Q: Which residue stands out most at this site?
A: A tryptophan, the only one in the target, a MarR family transcriptional regulator from Gordonia. It lies on a helix among leucines and an isoleucine, with charged residues and a small glycine-alanine-proline loop elsewhere in the site. The binder is an 87-residue minibinder.

Target sequence: MTRSLPQIIGSTESALGALLDHELAPFPALGRDEWIYLNMSLAGAPLPAIATTLQQSVESVERIRITLRDNGILDAAGALTSAGNDQLTAARESVGAATAQLTADIDASDIETTARTLELVQQRARTQTTAG
Starting binder sequence: SDDDDSEALDAFNARMLRELFSEIAAKEALRAELRQRVAEEGDEDAEEELKEVEEELKDLYRQLRHFFYWNASNEENFKIAAEYPKN

Backbone model:
């Protein structure tokens, strides 16, 4: 009949991850780690913040940057090449379109209520795990 | 109406990102303090609090990754990420 809320949350997270992988698949240089690196780096995030976000060492994030350079996405200075810009733009368009489709025809008030409900559930879960 | 809803959602996302960065910065500062107390004093209460802060940071960074998975196509989010504490 009705799945439990935790089951729905877990299934939704898994489905969204698979969707992201699907949308990035045409861009083999842009896996999840490269996707995060590029978007954060272009926004000016420093290397340690990117490393913490990815839960990787700074050395590992440096290898991501080197791979992007070797694949022609970044130049020697770490700036986006013309080809890299074309691919990132196309990838952003794909992910953006997929994201827009997910909530198409869903009222903004329903989305907001859902977010508030999930935040409350999170708070209650955290409170229980920290109860002494 | 659709334009108004989109702007409201963008503003909500921007607020969420700023709040997330603020929480991360506060928890990282607390983690550093607790690590020092554990190292210098062998403080068992600080050890327990450190475990809780480490778990909270894992969750906060998971939220940050998910935010960037889906909101990276929004240029305003890039500007907010540039405000990320660099200390």
């Amino acid at each position: 009949m009705t799945r439990s809320l935790p089951q729905i949350i877990g299934s939704t997270e898994s489905a969204l991850g698979a969707l992201l992988d699907h949308e990035l698949a045409p861009f083999p240089a842009l896996g999840r780690d490269e996707w995060i690196y590029l978007n954060m780096s272009l926004a000016g995030a420093p290397l340690p913040a990117i490393a913490t976000t990815l839960q990787q060492s700074v050395e590992s994030v440096e290898r991501i940057r080197i791979t992007l350079r070797d694949n022609g996405i970044l130049d020697a200075a770490g700036a986006l090449t013309s080809a890299g810009n074309d691919q990132l733009t196309a990838a952003r368009e794909s992910v953006g379109a997929a994201t827009a489709q997910l909530t198409a025809d869903i009222d903004a008030s329903d989305i907001e209520t859902t977010a508030r409900t999930l935040e409350l559930v999170q708070q209650r879960a955290r409170t229980q795990t920290t109860a002494g | 109406s659709d334009d108004d809803d989109s702007e409201a959602l963008d503003a909500f996302n921007a607020r969420m990102l700023r709040e997330l960065f603020s929480e991360i910065a506060a928890k990282e500062a607390l983690r550093a303090e607790l690590r020092q107390r554990v190292a210098e004093e062998g403080d068992e209460d600080a050890e327990e609090e450190l475990k809780e802060v480490e778990e909270e940071l894992k969750d906060l960074y998971r939220q940050l990754r998910h935010f960037f998975y889906w909101n990276a196509s929004n240029e305003e989010n890039f500007k907010i990420a540039a405000e990320y504490p660099k200390n």

Q: How should the rounds be read?
A: The tryptophan is target Trp35. Each round tests substitutions on the baseline, the best design so far, which changes only when a round is predicted to improve it. Structures and outcomes alike are a computational model's predictions, not observations. The model finds no dependable pose for the starting binder, so its contacts cannot be described.

Q: What happens with glutamine in place of Glu28 on the binder's first helix, plus glutamate in place of Phe68 and arginine in place of Tyr69 on its second?
A: The trio is predicted to be deleterious, and the baseline stays. Neither version has a reliable pose, so contacts offer no explanation. Two aromatic side chains do become charged, but the round cannot show which substitution matters.

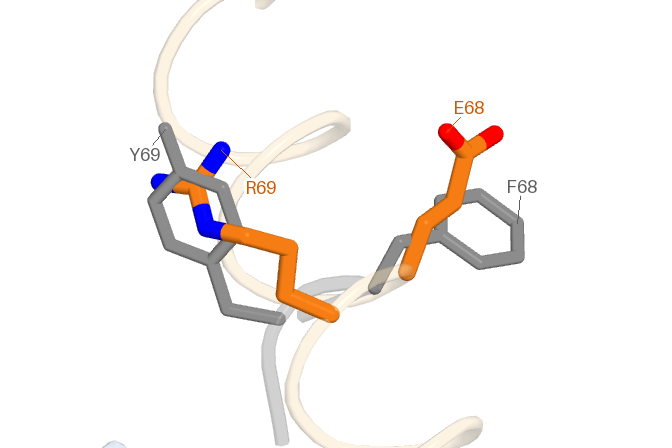
Close-up of glutamate in place of Phe68 and arginine in place of Tyr69, old side chains gray and new ones orange, with the old binder laid onto the new pose and no target residue (blue elsewhere) close enough to be drawn. Dashes in these pictures mark polar contacts in a single prediction; the description keeps to bonds found in a majority of the models.

Q: What does valine in place of Arg65, on the second helix, do?
A: It is predicted to destabilize the complex, and Arg65 stays. Valine is shorter and uncharged, but without a trustworthy pose before or after, the contacts cannot say which difference counts.

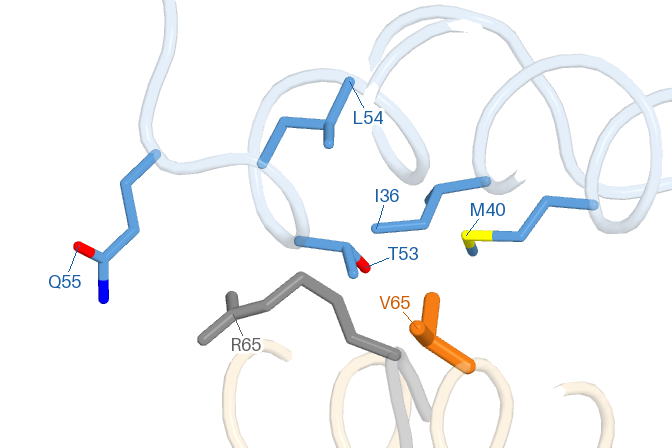
Close-up of valine in place of Arg65, with target Ile36, Met40, Thr53, Leu54 and Gln55.

Q: And leucine in place of Tyr69, also on the second helix?
A: This substitution is predicted to be beneficial, and Leu69 joins the baseline. A confident pose now appears: Leu69 rests against target Leu20 and Ile36, while its backbone hydrogen-bonds to Trp35. A greasy side chain probably suits these greasy neighbours, though the old tyrosine's contacts are unknown.

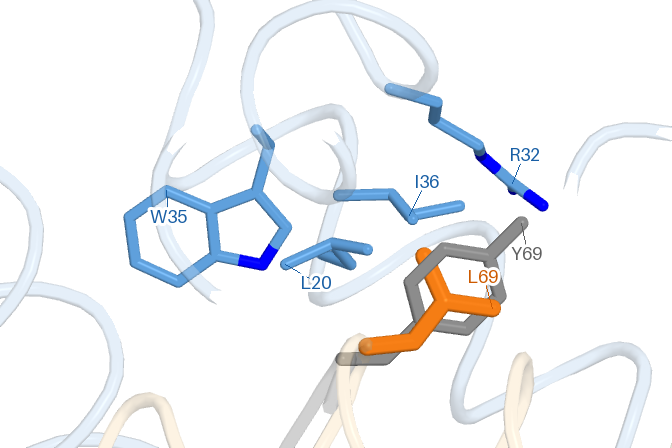
Close-up of leucine in place of Tyr69, with target Leu20, Arg32, Trp35 and Ile36.

Q: What follows from serine in place of Phe68, phenylalanine in place of Trp70 and serine in place of Phe78, the last on the third helix?
A: Together they are predicted to be strongly deleterious, so none is kept. In the baseline, Phe68 packs against target Asn39, Met40 and Ala43 and makes a backbone hydrogen bond to Asn39. Trp70 covers Leu16 and Leu20, and Phe78 meets Leu42 and Arg92. The dependable pose disappears. Two small, polar serines probably fill these places poorly, but the three effects cannot be separated.

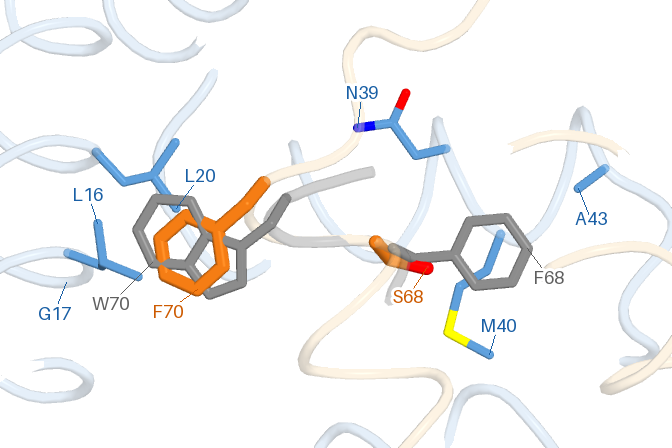
Close-up of serine in place of Phe68 and phenylalanine in place of Trp70, with target Leu16, Gly17, Leu20, Asn39, Met40 and Ala43.

Q: How does asparagine in place of Asp5, on the first helix, fare?
A: The modelled interaction gets much stronger, and Asn5 enters the baseline. Asp5 sits near target Asp107, which carries the same negative charge. Asn5 instead hydrogen-bonds through its side chain to the backbone of Ile106 and Ala108, and packs on Asp107 and Ala108. Losing the like-charge clash is a likely reason. Nearby, Leu9 gains contact with Ala108 and Ile111, and Phe12 with Ile111, while Arg65 loses Thr53 and Phe68 its backbone bond to Asn39.

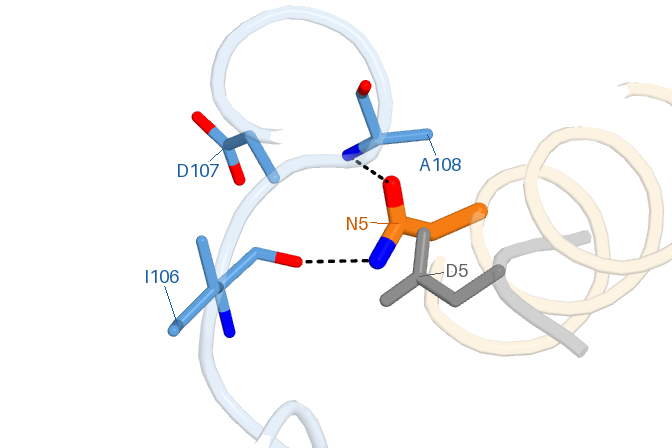
Close-up of asparagine in place of Asp5, with target Ile106, Asp107 and Ala108.

Q: What if aspartate replaces Asn5, arginine replaces Trp70 and alanine replaces Ser73, in the loop after the second helix?
A: The set is predicted to be strongly deleterious; the baseline is unchanged. It puts at risk Asn5's bonds to the target backbone, Trp70's packing on Leu16, Leu19, Leu20 and Thr99, and Ser73's contact with Arg92. No reliable pose remains. A charged arginine is probably a poor match for the leucines, but the blame cannot be divided.

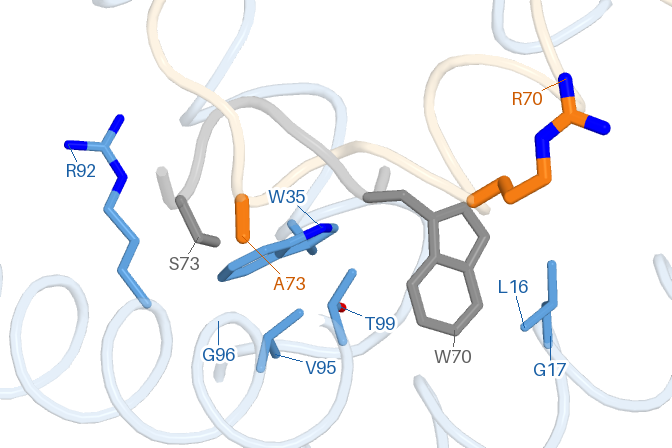
Close-up of arginine in place of Trp70 and alanine in place of Ser73, with target Leu16, Gly17, Trp35, Arg92, Val95, Gly96 and Thr99.

Q: Can serine in place of Asn5 do the same job?
A: Serine is predicted to destabilize the complex severely, and Asn5 stays. Ser5 has no lasting target contact, so the bonds to Ile106 and Ala108 vanish. Leu9 and Phe12 also lose their contacts with Ala108 and Ile111, though Arg65 regains Thr53. Serine is polar too, but its shorter side chain may not reach.

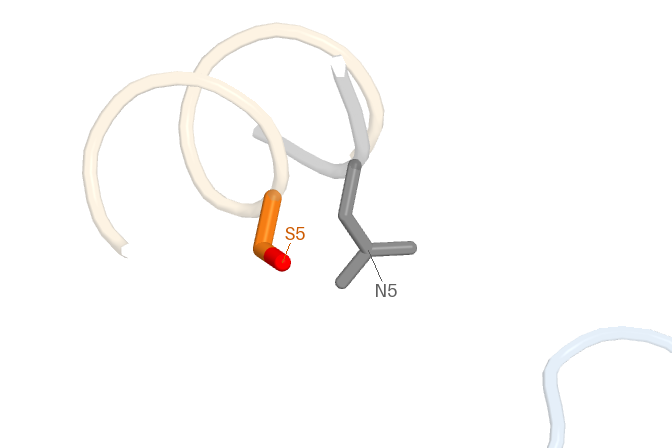
Close-up of serine in place of Asn5, with the old binder laid onto the new pose and no target residue close enough to be drawn.

Q: What does threonine in place of Arg65 change?
A: The modelled interaction gets far weaker, so Arg65 remains. It packs on target Ile36 in the baseline; with Thr65 the confident pose is gone. Threonine, like the valine tried earlier, is much shorter than arginine, which may leave Ile36 uncovered.

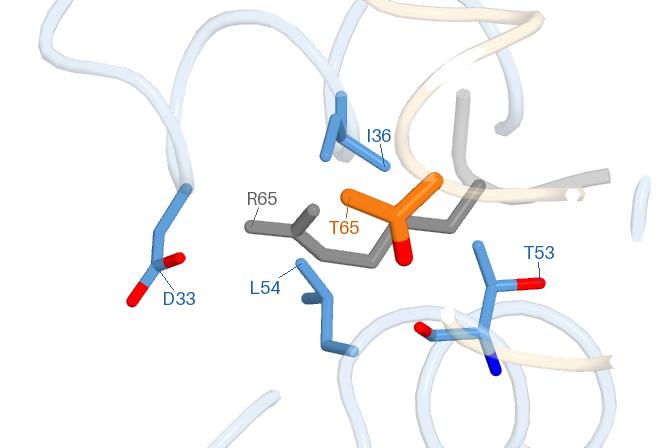
Close-up of threonine in place of Arg65, with target Asp33, Ile36, Thr53 and Leu54.

Q: What about glutamine in place of Asp59, histidine in place of Trp70 and glutamine in place of Ala72, the first two on the second helix and the third in the loop?
A: This combination is predicted to be strongly deleterious, and nothing is carried forward. Baseline Asp59 forms a salt bridge with target Arg126, Trp70 packs on Leu16, Leu19, Leu20 and Thr99, and Ala72 touches Asn39 and makes a backbone hydrogen bond to Arg92. The new design has no dependable pose. Uncharged glutamine cannot keep the salt bridge, but that loss is only one candidate cause.

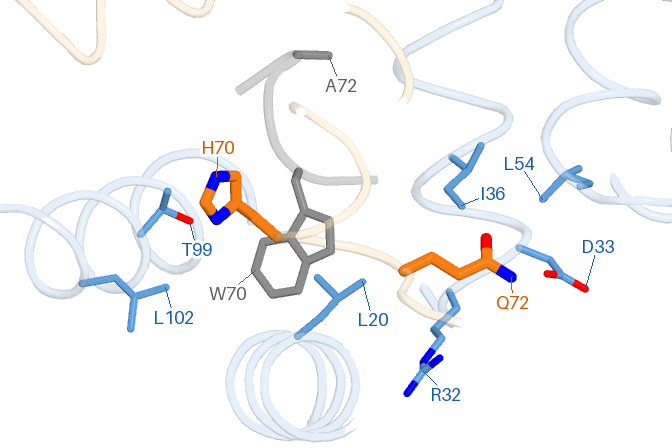
Close-up of histidine in place of Trp70 and glutamine in place of Ala72, with target Leu20, Arg32, Asp33, Ile36, Leu54, Thr99 and Leu102.

Q: Is lysine in place of Arg65 any different?
A: Lysine is predicted to be neutral, and the baseline keeps arginine. Lys65 still packs on target Ile36, plausibly because it too is long. Elsewhere, Ala72 loses Asn39 and Lys86 loses Pro46, without a clear predicted cost.

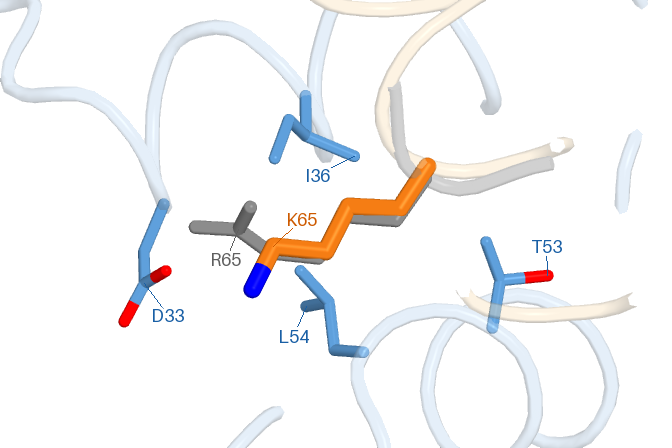
Close-up of lysine in place of Arg65, with target Asp33, Ile36, Thr53 and Leu54.

Q: How do threonine in place of Leu9, tyrosine in place of Arg65 and lysine in place of Ala82, on the third helix, perform together?
A: They are predicted to be deleterious, and the baseline holds. Tyr65 keeps target Ile36 and adds Thr53 and Leu54; Lys82 gains packing and a backbone-to-backbone hydrogen bond at Ala43, which Ala82 only grazes. But Thr9 loses Ala108 and Ile111, the pose shifts, and Asn5 gives up its contacts. More polar threonine may suit that greasy spot less well, though the three effects are not isolated.

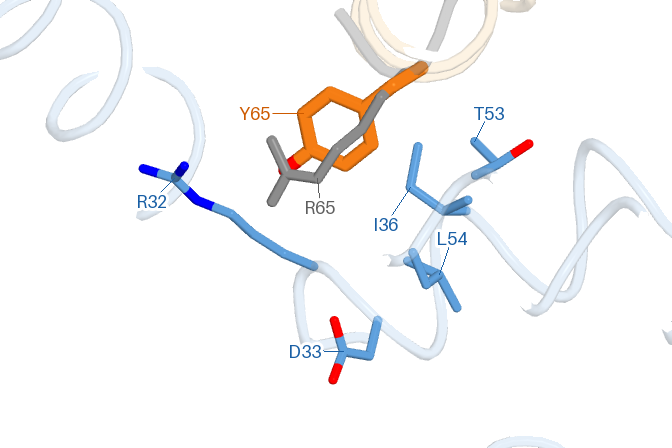
Close-up of tyrosine in place of Arg65, with target Arg32, Asp33, Ile36, Thr53 and Leu54.

Q: What does phenylalanine in place of Leu9, on the first helix, do?
A: It is predicted to be strongly deleterious, and Leu9 stays. The pose shifts: Phe9 has no steady target contact, where Leu9 packs on Ala108 and Ile111, and Asn5 loses its bonds as well. New contacts, such as Tyr61 on Ala49 and Leu64 on Met40, do not compensate, and Arg65 now lies near like-charged Arg32. The larger ring may simply not fit.

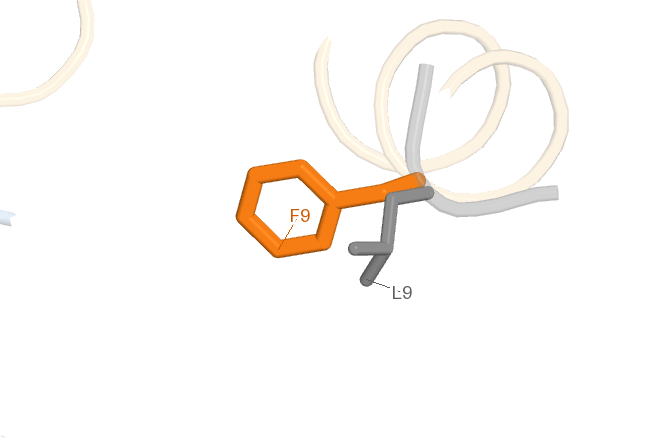
Close-up of phenylalanine in place of Leu9, with the old binder laid onto the new pose and no target residue close enough to be drawn.

Q: What comes of isoleucine in place of Leu9, leucine in place of Phe21 and phenylalanine in place of Pro85, on the first, first and third helices?
A: The trio is predicted to be beneficial, and all three join the baseline. Ile9 keeps target Ala108 and Ile111, while position 21 has no steady contact either way. Phe85 newly packs on Met40, Ala43, Gly44, Ala45 and Pro46, where Pro85 has no steady contact. Its large greasy surface may help, but the gain belongs to the trio. Phe68 also gains a backbone bond to Trp35, Ser73 a side-chain bond to Arg92's backbone, and Ala82 packing on Ala43; Lys58 and Lys86 lose contacts.

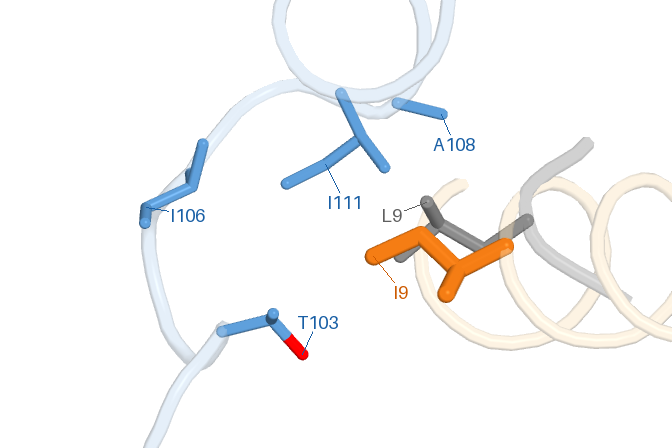
Close-up of isoleucine in place of Leu9, with target Thr103, Ile106, Ala108 and Ile111.

Q: Does valine in place of Tyr61, on the second helix, matter?
A: The substitution is predicted to be neutral, and Tyr61 stays. Both side chains pack on target Thr52 and Thr53, so the aromatic ring seems unnecessary here.

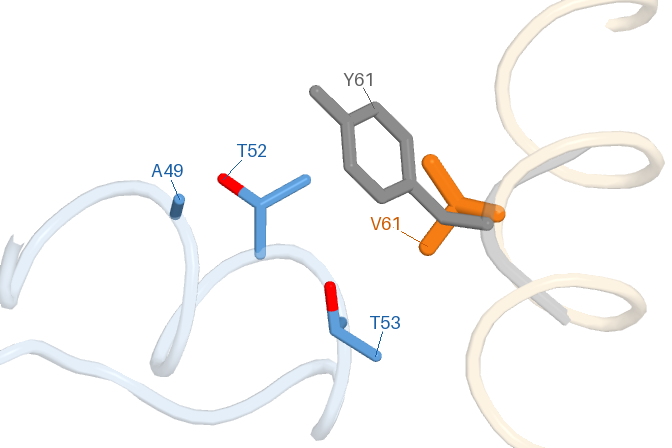
Close-up of valine in place of Tyr61, with target Ala49, Thr52 and Thr53.

Q: What if methionine replaces Arg65?
A: No clear change in binding is predicted, and arginine is retained. Arg65 packs on target Ile36 and Thr53 but sits near like-charged Arg32. Met65 keeps only Ile36, yet carries no charge, a possible trade-off. Lys58 regains a backbone bond to Gln55, while Phe68 loses its own to Trp35.

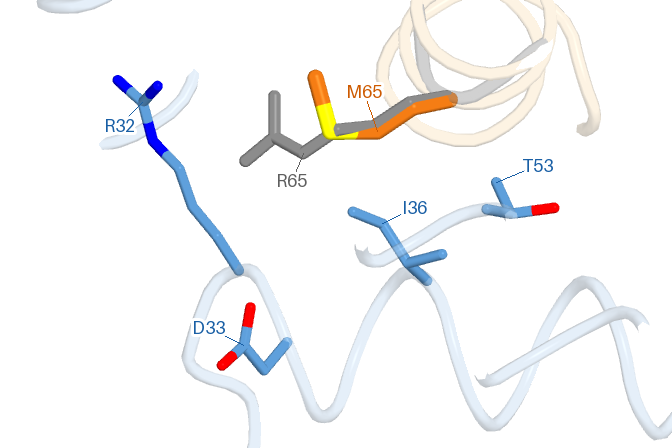
Close-up of methionine in place of Arg65, with target Arg32, Asp33, Ile36 and Thr53.

Q: How does leucine in place of Phe78, on the third helix, compare?
A: It is predicted to be neutral, so the baseline keeps Phe78. Leu78 still packs on target Leu42 and Ala43 but drops Arg92. Its greasy character probably suffices. Phe85 gains Ala49 and loses Gly44, and Phe68 loses its backbone bond to Trp35.

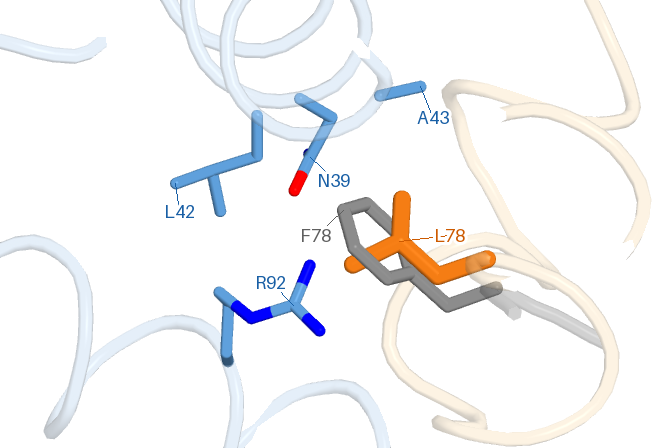
Close-up of leucine in place of Phe78, with target Asn39, Leu42, Ala43 and Arg92.

Q: What do alanine in place of Ile9, alanine in place of Glu55 and tyrosine in place of Trp70 do together?
A: Their combined effect is predicted to be neutral, and none is carried forward. Ala9 only brushes target Ala108 and Ile111, and position 55 has no steady contact before or after. Tyr70 keeps Leu16, Leu20 and the backbone bond to Thr99, loses Leu19, and adds packing on Gly17 and a side-chain bond to its backbone. His66 also gains a hydrogen bond to Glu13. Gains may offset losses, but the round cannot separate them.

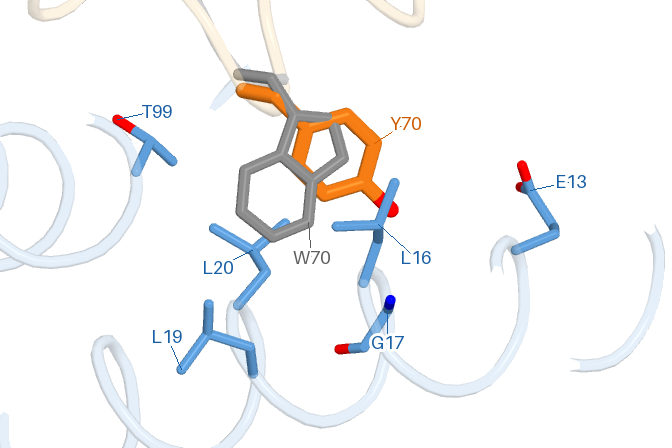
Close-up of tyrosine in place of Trp70, with target Glu13, Leu16, Gly17, Leu19, Leu20 and Thr99.

Q: Which design ends up best?
A: The baseline with Asn5, Ile9, Leu21, Leu69 and Phe85 is predicted to bind far better than the start, and its modelled pose is confident.

Final binder sequence: SDDDNSEAIDAFNARMLRELLSEIAAKEALRAELRQRVAEEGDEDAEEELKEVEEELKDLYRQLRHFFLWNASNEENFKIAAEYFKN

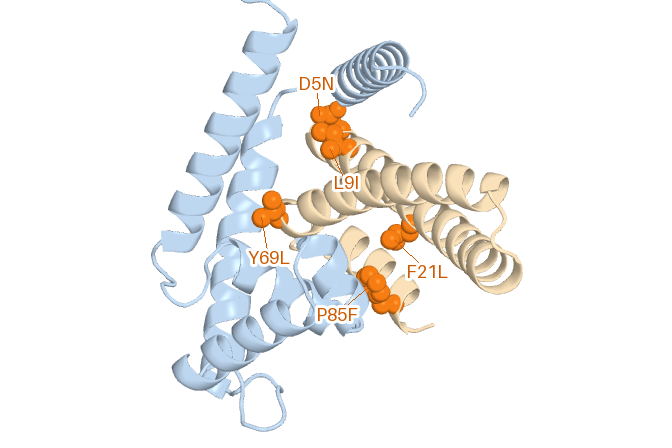
The whole final complex, target pale blue and binder pale orange, with side chains that differ from the start shown as orange spheres.

Q: What does this target want from a binder?
A: The predictions favor asparagine at position 5, beside target Asp107: serine fails alone, and aspartate is worse than asparagine. Position 9 favors a mid-sized greasy side chain against Ala108 and Ile111; phenylalanine is best avoided, while threonine and alanine were tested only in combinations.

At position 65, length appears to matter more than charge: arginine, lysine and methionine score alike, valine and threonine do worse, and tyrosine remains unresolved. Leucine is favored over tyrosine at 69, near Leu20, Ile36 and Trp35. Position 70 faces leucines and seems to suit tryptophan, perhaps tyrosine; phenylalanine, arginine and histidine appear only in losing combinations.

Position 78 accepts phenylalanine or leucine, with serine doubtful. Phe68 and Phe85 offer greasy cover around Met40 and Ala43, and Asp59 pairs with Arg126, but no round isolates their worth. Position 61 tolerates tyrosine or valine. Overall, the predictions favor greasy contacts over the leucines, isoleucines and Ala43, and no negative charge beside Asp107.